Interviewer: Let's put both chains down first. The target is a cytochrome c domain-containing protein from Hyphomicrobiales, possibly one domain of it: MFRLAVLVAAASLSSAALAADSPSVDFGKHVSIIGGCHDCHTVGYAESNGQIDPDKALKGNPVGYDGPWGTNFAKNLRLTVANMSEDDWVNFAKTFTVGPPMPWFNVHEFNELESRSLYMYIKSLPGDPGPQAPADIPPKK
The starting binder is a minibinder of 63 residues: SKFKDRLLNDPAYYRIMKRLYKFYKREYFKLKRKYGADSDIAKEFKELADYFKEYLEEYKKAQ

Co-folded model of the target and the binder:
Amino acid sequence: MFRLAVLVAAASLSSAALAADSPSVDFGKHVSIIGGCHDCHTVGYAESNGQIDPDKALKGNPVGYDGPWGTNFAKNLRLTVANMSEDDWVNFAKTFTVGPPMPWFNVHEFNELESRSLYMYIKSLPGDPGPQAPADIPPKK
Amino acid sequence: SKFKDRLLNDPAYYRIMKRLYKFYKREYFKLKRKYGADSDIAKEFKELADYFKEYLEEYKKAQ
């Protein structure tokens, strides 16, 4: 009799550990920070040692990244998610590829909670999303 | 240096470029094994891996 009561109490305590399983805007912001989205997609973030200007947040960058690929631009993610459902975003995050320096293979490692939360965070960002970043420039021969 | 000073002073960008180096180096060896070192795709990945390596070296010198 006493051993069954102890097991029921232990199971009840386990339920509290699952409170973080729901997608949220706040977790999406956390994902955007530790996932490195602002490093390239938010103008001023790196230069300010990690400040997110709300007028710049994930709007992409008009200053390109030069390399053997030519010049690639960090795109406006607010426009990207505006063109997708949440489910389409989850599938896109698992499968997309782009040229350097975007580390798309890290985004493939997001679980569903991380991907859905990131979508919610980007959708929550206020104001005009602004224009798309410039088109990528191929290398000269 | 052929890298812009703002990038040589950006620890977050250094971290991204380190991951790019590791990824493209690993994929280069897979492509080399499958298609040979002289294949266009293997040479492209080697060129990228070498570029990322050079950035990492220049970053360390700039510190």
């Amino acid at each position: 009799m006493f051993r069954l009561a102890v097991l029921v109490a232990a199971a009840s305590l386990s339920s509290a550990a699952l409170a973080a399983d729901s997608p949220s805007v706040d977790f999406g912001k956390h994902v955007s920070i530790i996932g490195g989205c602002h490093d390239c997609h938010t103008v001023g973030y790196a230069e300010s040692n990690g400040q997110i200007d709300p007028d710049k947040a994930l709007k992409g960058n008009p200053v390109g990244y030069d390399g053997p690929w030519g010049t690639n631009f960090a795109k406006n993610l607010r426009l990207t998610v505006a063109n997708m459902s949440e489910d389409d975003w989850v599938n896109f995050a698992k499968t997309f590829t782009v040229g350097p320096p975007m580390p798309w293979f890290n985004v493939h490692e997001f679980n569903e909670l991380e991907s859905r939360s990131l979508y919610m965070y980007i959708k929550s960002l206020p104001g005009d999303p602004g224009p798309q970043a410039p088109a990528d420039i191929p290398p000269k021969k | 240096s052929k890298f812009k000073d703002r990038l040589l002073n950006d620890p977050a960008y250094y971290r991204i470029m380190k991951r790019l180096y590791k990824f493209y180096k690993r994929e280069y060896f897979k492509l080399k094994r499958k298609y040979g070192a002289d294949s266009d795709i293997a040479k492209e990945f080697k060129e990228l891996a070498d570029y990322f390596k050079e950035y990492l070296e220049e970053y360390k010198k700039a510190q």
What does the site look like?

Designer: It's a mostly nonpolar surface with acidic spots. The target's loops supply Tyr65, Asp66, Gly67, Pro68, Trp69 and the stretch from Pro100 to Pro103; its helices add Asp39, Glu47, Trp104, Phe105 and Asn106. In the starting model, the binder's helix 2 lays Tyr13, Ile16, Leu20 and Phe23 over the nonpolar parts, while Arg15 pairs with Asp39. Helix 3 brings Leu48, Tyr51 and Phe52 to Pro68, Trp69 and Pro100. Every structure and every binding outcome here is a computer prediction; none is a measurement.

Interviewer: Start with L20E, in the middle of helix 2. Does it leave the binder binding the target better or worse than the incumbent, which is still the starting design?

Designer: Worse, and by a large predicted margin, so the starting design stays. Leu20 sits against the target's Pro101 and Phe105. With Glu20, the model can't place the complex with confidence. A likely reason is that a negative charge suits that nonpolar patch poorly.

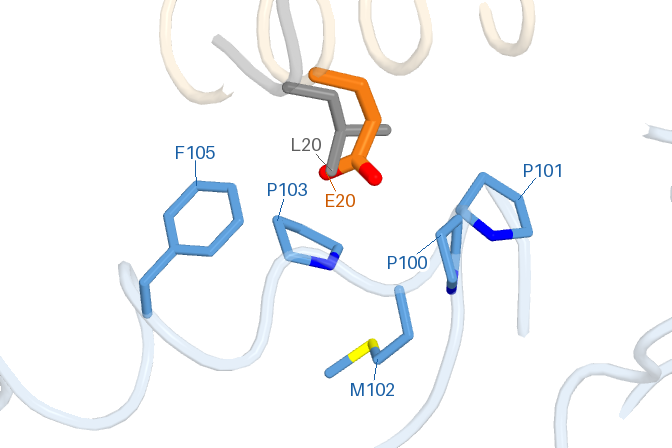
L20E, with the old Leu20 in gray, the new Glu20 in orange and the target's Pro100, Pro101, Met102, Pro103 and Phe105 in blue. Each close-up shows one of several predicted models, with close polar atoms joined by dashes; the discussion ignores those that don't recur across predictions.

Interviewer: Now L7R + L20R on that same incumbent. Gain, loss or neutral?

Designer: A predicted loss, again a large one, and the incumbent is unchanged. Leu7, on helix 1, only grazes the target's Tyr65, whereas Leu20 has its nonpolar contacts with Pro101 and Phe105. No reliable pose comes out for the double mutant. Positive charge at position 20 may be as unwelcome as negative, but the two swaps come together, so neither can be blamed alone.

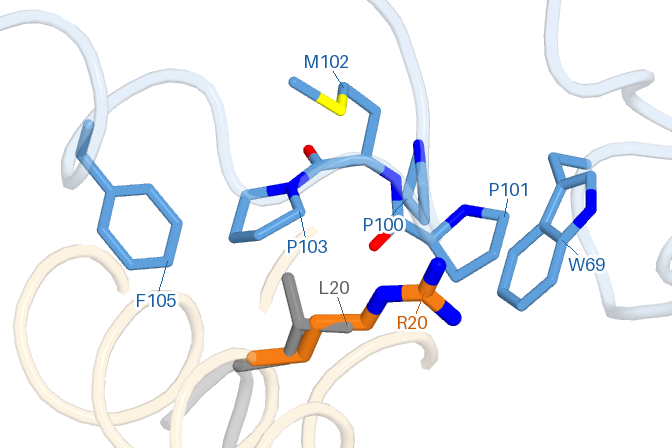
The L20R swap of the L7R + L20R mutant, laid onto the earlier design's pose, near the target's Trp69, Pro100, Pro101, Met102, Pro103 and Phe105.

Interviewer: Over to helix 3. Does Y51W weaken binding?

Designer: Yes, strongly, by prediction, so it isn't kept. Tyr51 hydrogen-bonds to the backbone of the target's Asp66 and packs on Gly67, Pro68 and Trp69. Trp51 keeps the packing but loses the hydrogen bond, and the binder's Arg19 also loses its bond to Asn106. Those losses may contribute, though they don't clearly account for so big a drop.

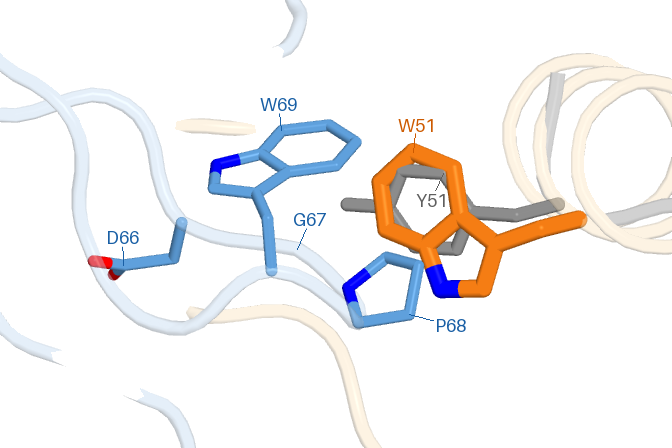
Y51W beside the target's Asp66, Gly67, Pro68 and Trp69.

Interviewer: Can I order Y55M, further along helix 3, without worrying about losing binding?

Designer: No, binding likely drops, and far, according to the model. The incumbent stands. Neither Tyr55 nor Met55 has a lasting contact with the target. Elsewhere the binder even picks up packing, Phe3 on Tyr65 and Tyr13 on Cys40. The contacts don't explain this result.

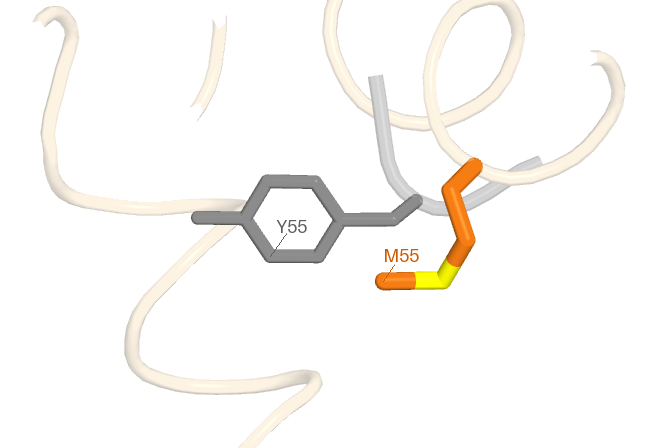
Y55M on helix 3, where no target residue is close enough to be drawn.

Interviewer: Back to helix 1 with L7Y. Does that mutant still hold onto the target as well as the incumbent?

Designer: Yes, and even better, by prediction, so L7Y becomes the new incumbent. Leu7 merely brushes Tyr65. Tyr7 packs on it and hydrogen-bonds to the backbone of Asp66. Next door, Arg6 gains a bond to the backbone of Gly64, while Tyr51 gives up its own bond to Asp66. Tyrosine probably helps by offering both an aromatic face and a polar group.

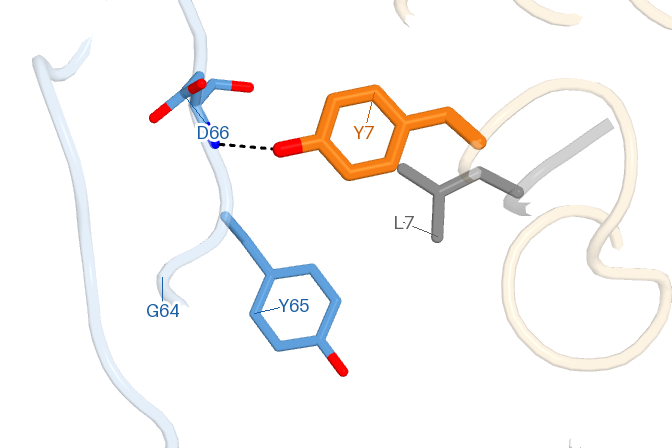
L7Y beside the target's Gly64, Tyr65 and Asp66.

Interviewer: With Tyr7 in place, does Y24F on helix 2 bind better or worse?

Designer: Worse, and much worse in the predictions; Tyr24 stays. It makes only slight contact with the target's Pro100, and the swap removes just its hydroxyl, yet the complex no longer settles into a trustworthy pose. That hydroxyl seems to matter, but the contacts seen here don't show how.

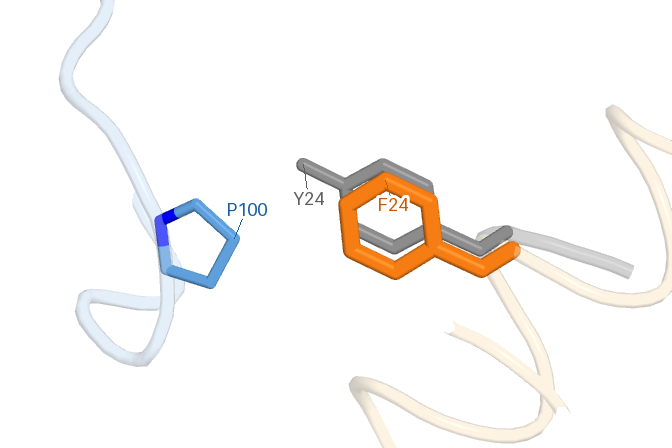
Y24F near the target's Pro100.

Interviewer: K4R keeps the positive charge. How would you label it: gain, loss or neutral?

Designer: Loss, and a large one as modelled, so Lys4 remains. Lys4, in the loop before helix 1, forms a salt bridge with the target's Asp66. Arg4 finds no stable partner, and Arg6 loses its bond to the Gly64 backbone. Charge alone evidently isn't enough here; the differing size and shape of arginine may be what upsets the pairing.

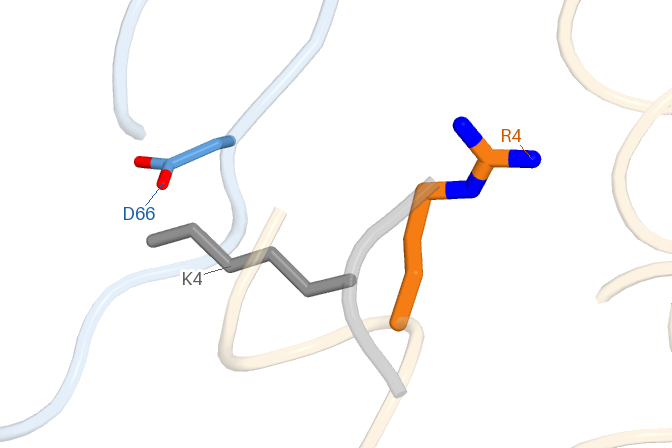
K4R beside the target's Asp66.

Interviewer: Does Y51L weaken binding?

Designer: Yes, it's predicted to, severely, and the incumbent holds. Tyr51 now packs on Gly67, Pro68 and Trp69 without its earlier hydrogen bond. Leu51 gives no dependable pose. Leucine is nonpolar but lacks an aromatic ring, which may be what this proline and tryptophan surface misses.

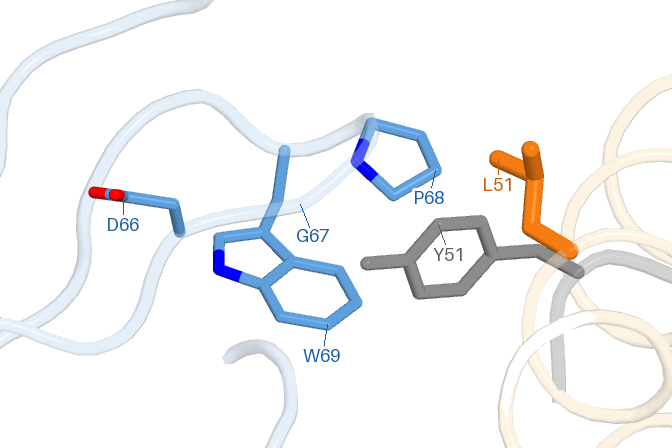
Y51L, laid onto the earlier design's pose, with the target's Asp66, Gly67, Pro68 and Trp69.

Interviewer: Can I order R19E, a charge reversal on helix 2, and expect binding to hold?

Designer: No, binding likely drops, though the predicted loss is less drastic than many of the others. It isn't carried forward. Both Arg19 and Glu19 touch Phe105 and Asn106 only lightly. The visible damage is elsewhere: Lys4 loses its salt bridge with Asp66, and Arg6 and Tyr7 lose their backbone bonds, while Arg6 pairs with the target's Glu47 instead. Reversing the charge may disfavor the old arrangement near this acidic target surface.

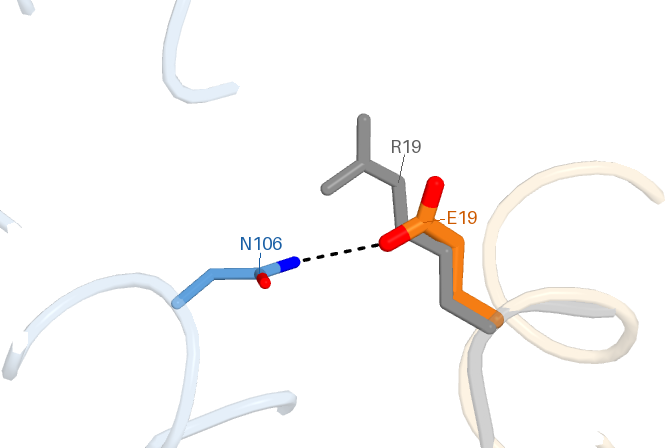
R19E near the target's Asn106.

Interviewer: M17V trims a side chain on helix 2. Does the mutant hold on as well as before?

Designer: No, it holds on far less well in the predictions, and Met17 stays. Met17 grazes the target's Pro101, and the smaller Val17 doesn't reach it steadily. Phe3 gains packing on Tyr65 and Pro101 and a backbone-to-backbone hydrogen bond with Asp66. Against that, Lys4 loses its salt bridge, Tyr7 its bond to the Asp66 backbone and Ala12 its packing on Asp39. The new contacts apparently don't make up for the old ones.

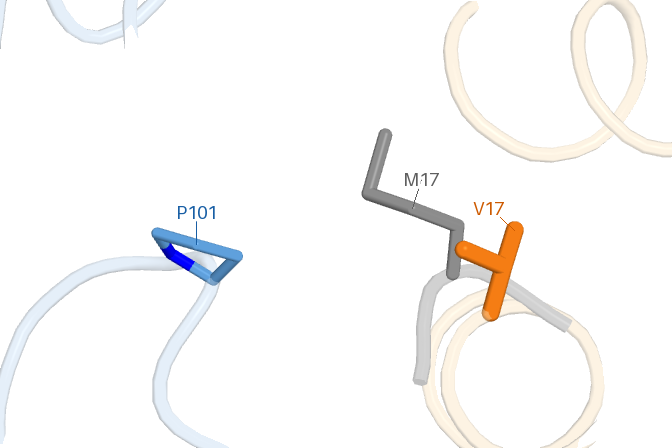
M17V near the target's Pro101.

Interviewer: Take Y13V + Y24F together. Better or worse than the incumbent?

Designer: Worse, by a wide predicted margin, so neither swap is kept. Tyr13 packs on the target's Tyr65 and Pro101, and Val13 has no lasting contact. Phe24 also loses the light touch on Pro100. Losing an aromatic ring at 13 may hurt, but Y24F is already predicted to be very damaging by itself, so this mutant can't isolate Y13V.

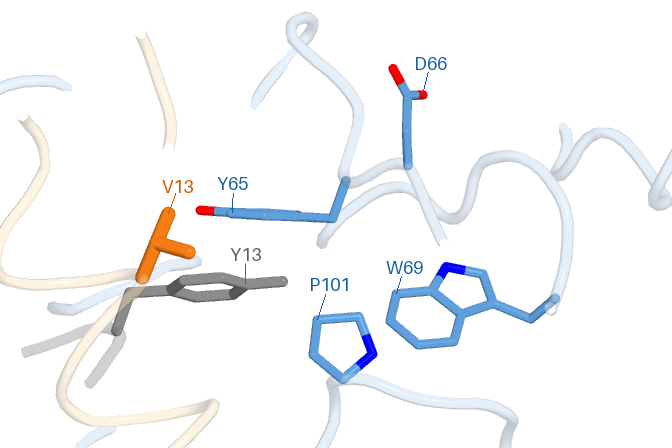
The Y13V swap of the Y13V + Y24F mutant, with the target's Tyr65, Asp66, Trp69 and Pro101.

Interviewer: F23Y, also on helix 2, adds a hydroxyl. Gain, loss or neutral?

Designer: Loss, a plain one rather than a collapse, in the model's estimate. Phe23 stays. Both side chains pack on the target's Trp104 and Phe105, and Tyr51 even regains its hydrogen bond to the Asp66 backbone. Nothing in the contacts explains the drop.

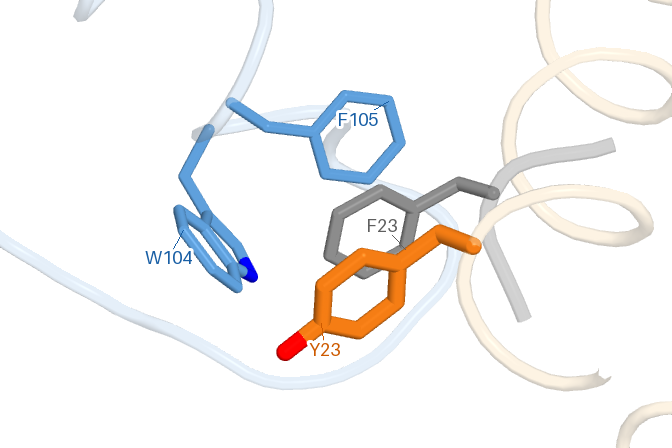
F23Y beside the target's Trp104 and Phe105.

Interviewer: Does A49E, on helix 3, weaken binding?

Designer: No, it's predicted to strengthen it, so the incumbent now carries Tyr7 and Glu49. Neither Ala49 nor Glu49 has a steady contact with the target. The one gain is at a distance, where Arg19 now packs on Phe105. That hardly amounts to an explanation, so I'd leave the cause open.

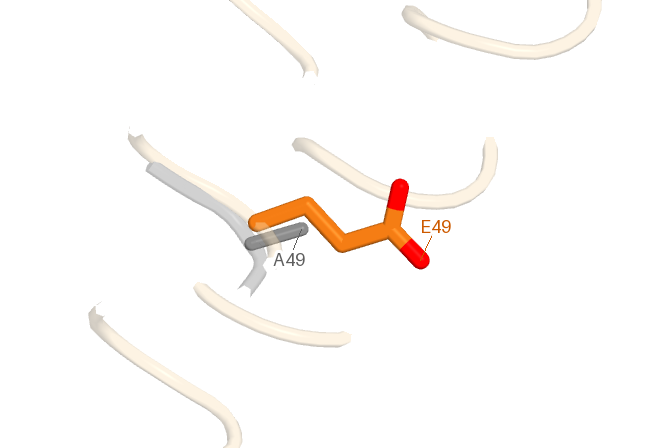
A49E on helix 3, where no target residue is close enough to be drawn.

Interviewer: Can I order L48F, one position earlier, without risking binding?

Designer: No, binding likely drops a long way, and Leu48 stays. Phe48 keeps the packing on the target's Pro68 and Trp69 and adds Pro100. Leu20, Glu47 and Tyr51 gain contacts too. But Tyr7 loses its hydrogen bond to the Asp66 side chain and its packing there, and Tyr13 comes off Pro101. The bulkier ring may disturb the fit around it, so more local contact doesn't mean better predicted binding.

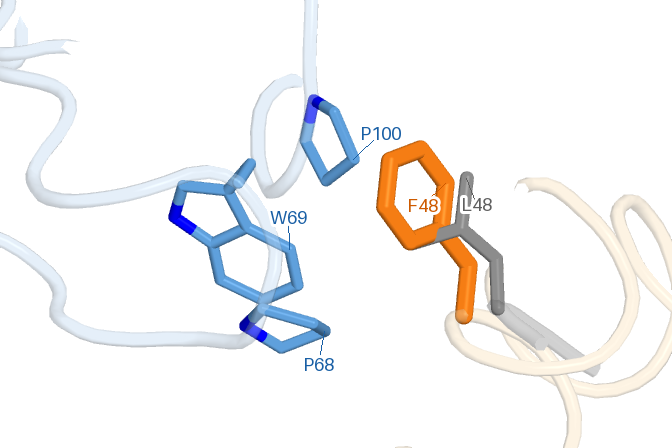
L48F beside the target's Pro68, Trp69 and Pro100.

Interviewer: What about R6Y + Y7Q on helix 1? Does it hold on as well as before?

Designer: No, much less well by prediction, so Arg6 and Tyr7 stay. Tyr6 keeps the hydrogen bond to the Gly64 backbone and adds packing on Tyr65. Gln7, though, only skims Asp66, where Tyr7 packs and makes hydrogen bonds to both backbone and side chain. Tyr13 also loses Pro101. Losing the aromatic ring at 7 is a plausible culprit, but the swaps aren't separated.

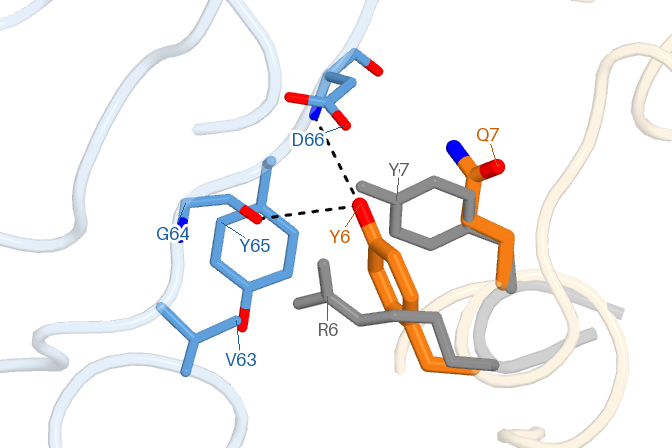
R6Y + Y7Q beside the target's Val63, Gly64, Tyr65 and Asp66.

Interviewer: F23D + Y51H changes two aromatic contact residues. Better or worse?

Designer: Better, by prediction, and both swaps join the incumbent. Asp23 gives up Trp104 but still packs on Phe105 and hydrogen-bonds to Asn106. His51 keeps Pro68 and Trp69 and drops Gly67. The whole pose shifts: Arg6 trades its Gly64 bond for a salt bridge with Asp66, and Ala12 moves from Asp39 to Ala46 and Glu47. A polar partner for Asn106 may help, but the credit belongs to the pair.

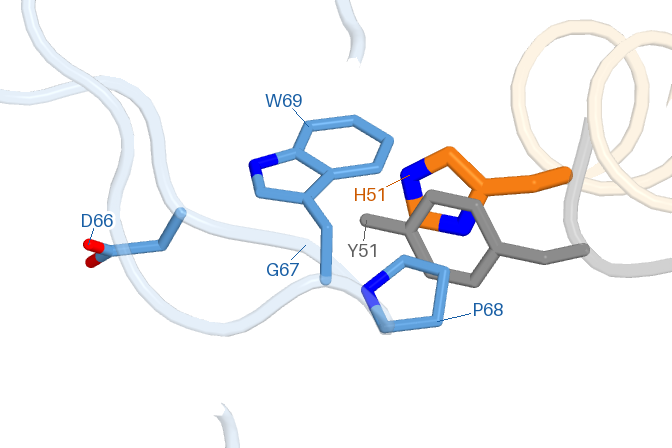
The Y51H swap of the F23D + Y51H mutant, with the target's Asp66, Gly67, Pro68 and Trp69.

Interviewer: On that new incumbent, how do you label Y7F + Y24S: gain, loss or neutral?

Designer: Loss, and a heavy one in the predictions, so both tyrosines stay. Phe7 still packs on Asp66 but can't make Tyr7's hydrogen bonds to it. Tyr24 now bonds to the backbone of Pro101 and Met102 and packs on Pro101 and Phe105; Ser24 just grazes Phe105. Lost polar contacts are a reasonable suspect at both positions, though their shares can't be divided.

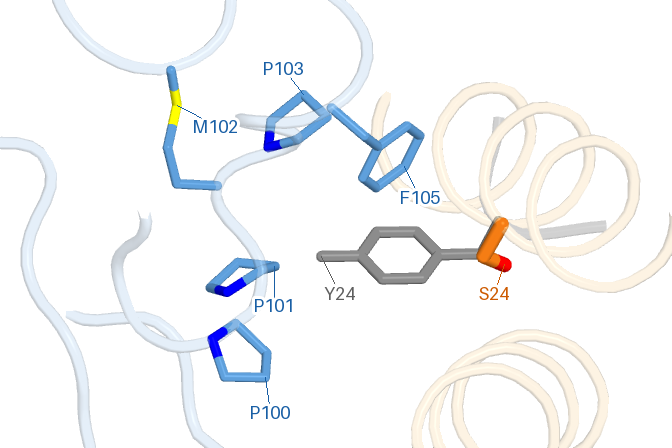
The Y24S swap of the Y7F + Y24S mutant, with the target's Pro100, Pro101, Met102, Pro103 and Phe105.

Interviewer: So which design finishes as the overall best?

Designer: The one carrying L7Y, F23D, A49E and Y51H, predicted to bind far better than the start: SKFKDRYLNDPAYYRIMKRLYKDYKREYFKLKRKYGADSDIAKEFKELEDHFKEYLEEYKKAQ

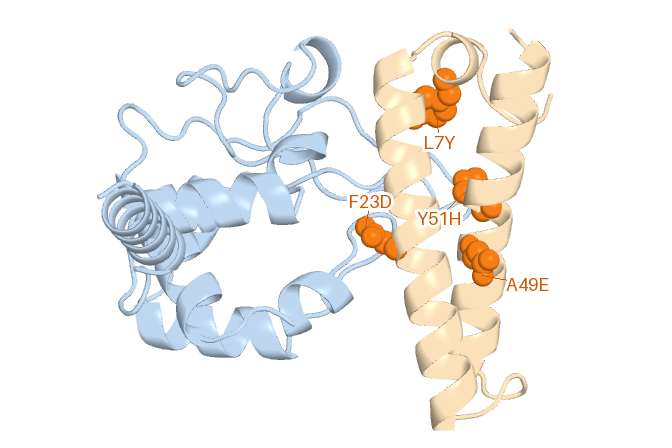
The whole final complex, target in pale blue and binder in pale orange, with the side chains that differ from the start as orange spheres.

Interviewer: What does this target want from a binder, then?

Designer: The predictions favor positive charge facing Asp66, from Lys4 and Arg6, with lysine preferred over arginine at 4. They favor tyrosine at 7, where it can both pack and hydrogen-bond around Asp66. Along helix 2, keep Leu20 nonpolar against Pro101 and Pro103, keep Met17, and keep Tyr24, whose hydroxyl looks important. Arg19 is better left positive; in the final model it pairs with Asp39. Tyr13 probably deserves its ring, though that's never tested alone.

On helix 3, leucine beats phenylalanine at 48. Position 51 sits on Pro68 and Trp69: tryptophan and leucine both fare badly there, while histidine does well, but only alongside Asp23. Position 23 likewise accepts aspartate in that pair, though tyrosine alone costs binding. Avoid charge at 20, and don't assume a position without target contacts is free to change: Y55M is predicted to hurt and A49E to help, both for reasons the contacts don't reveal.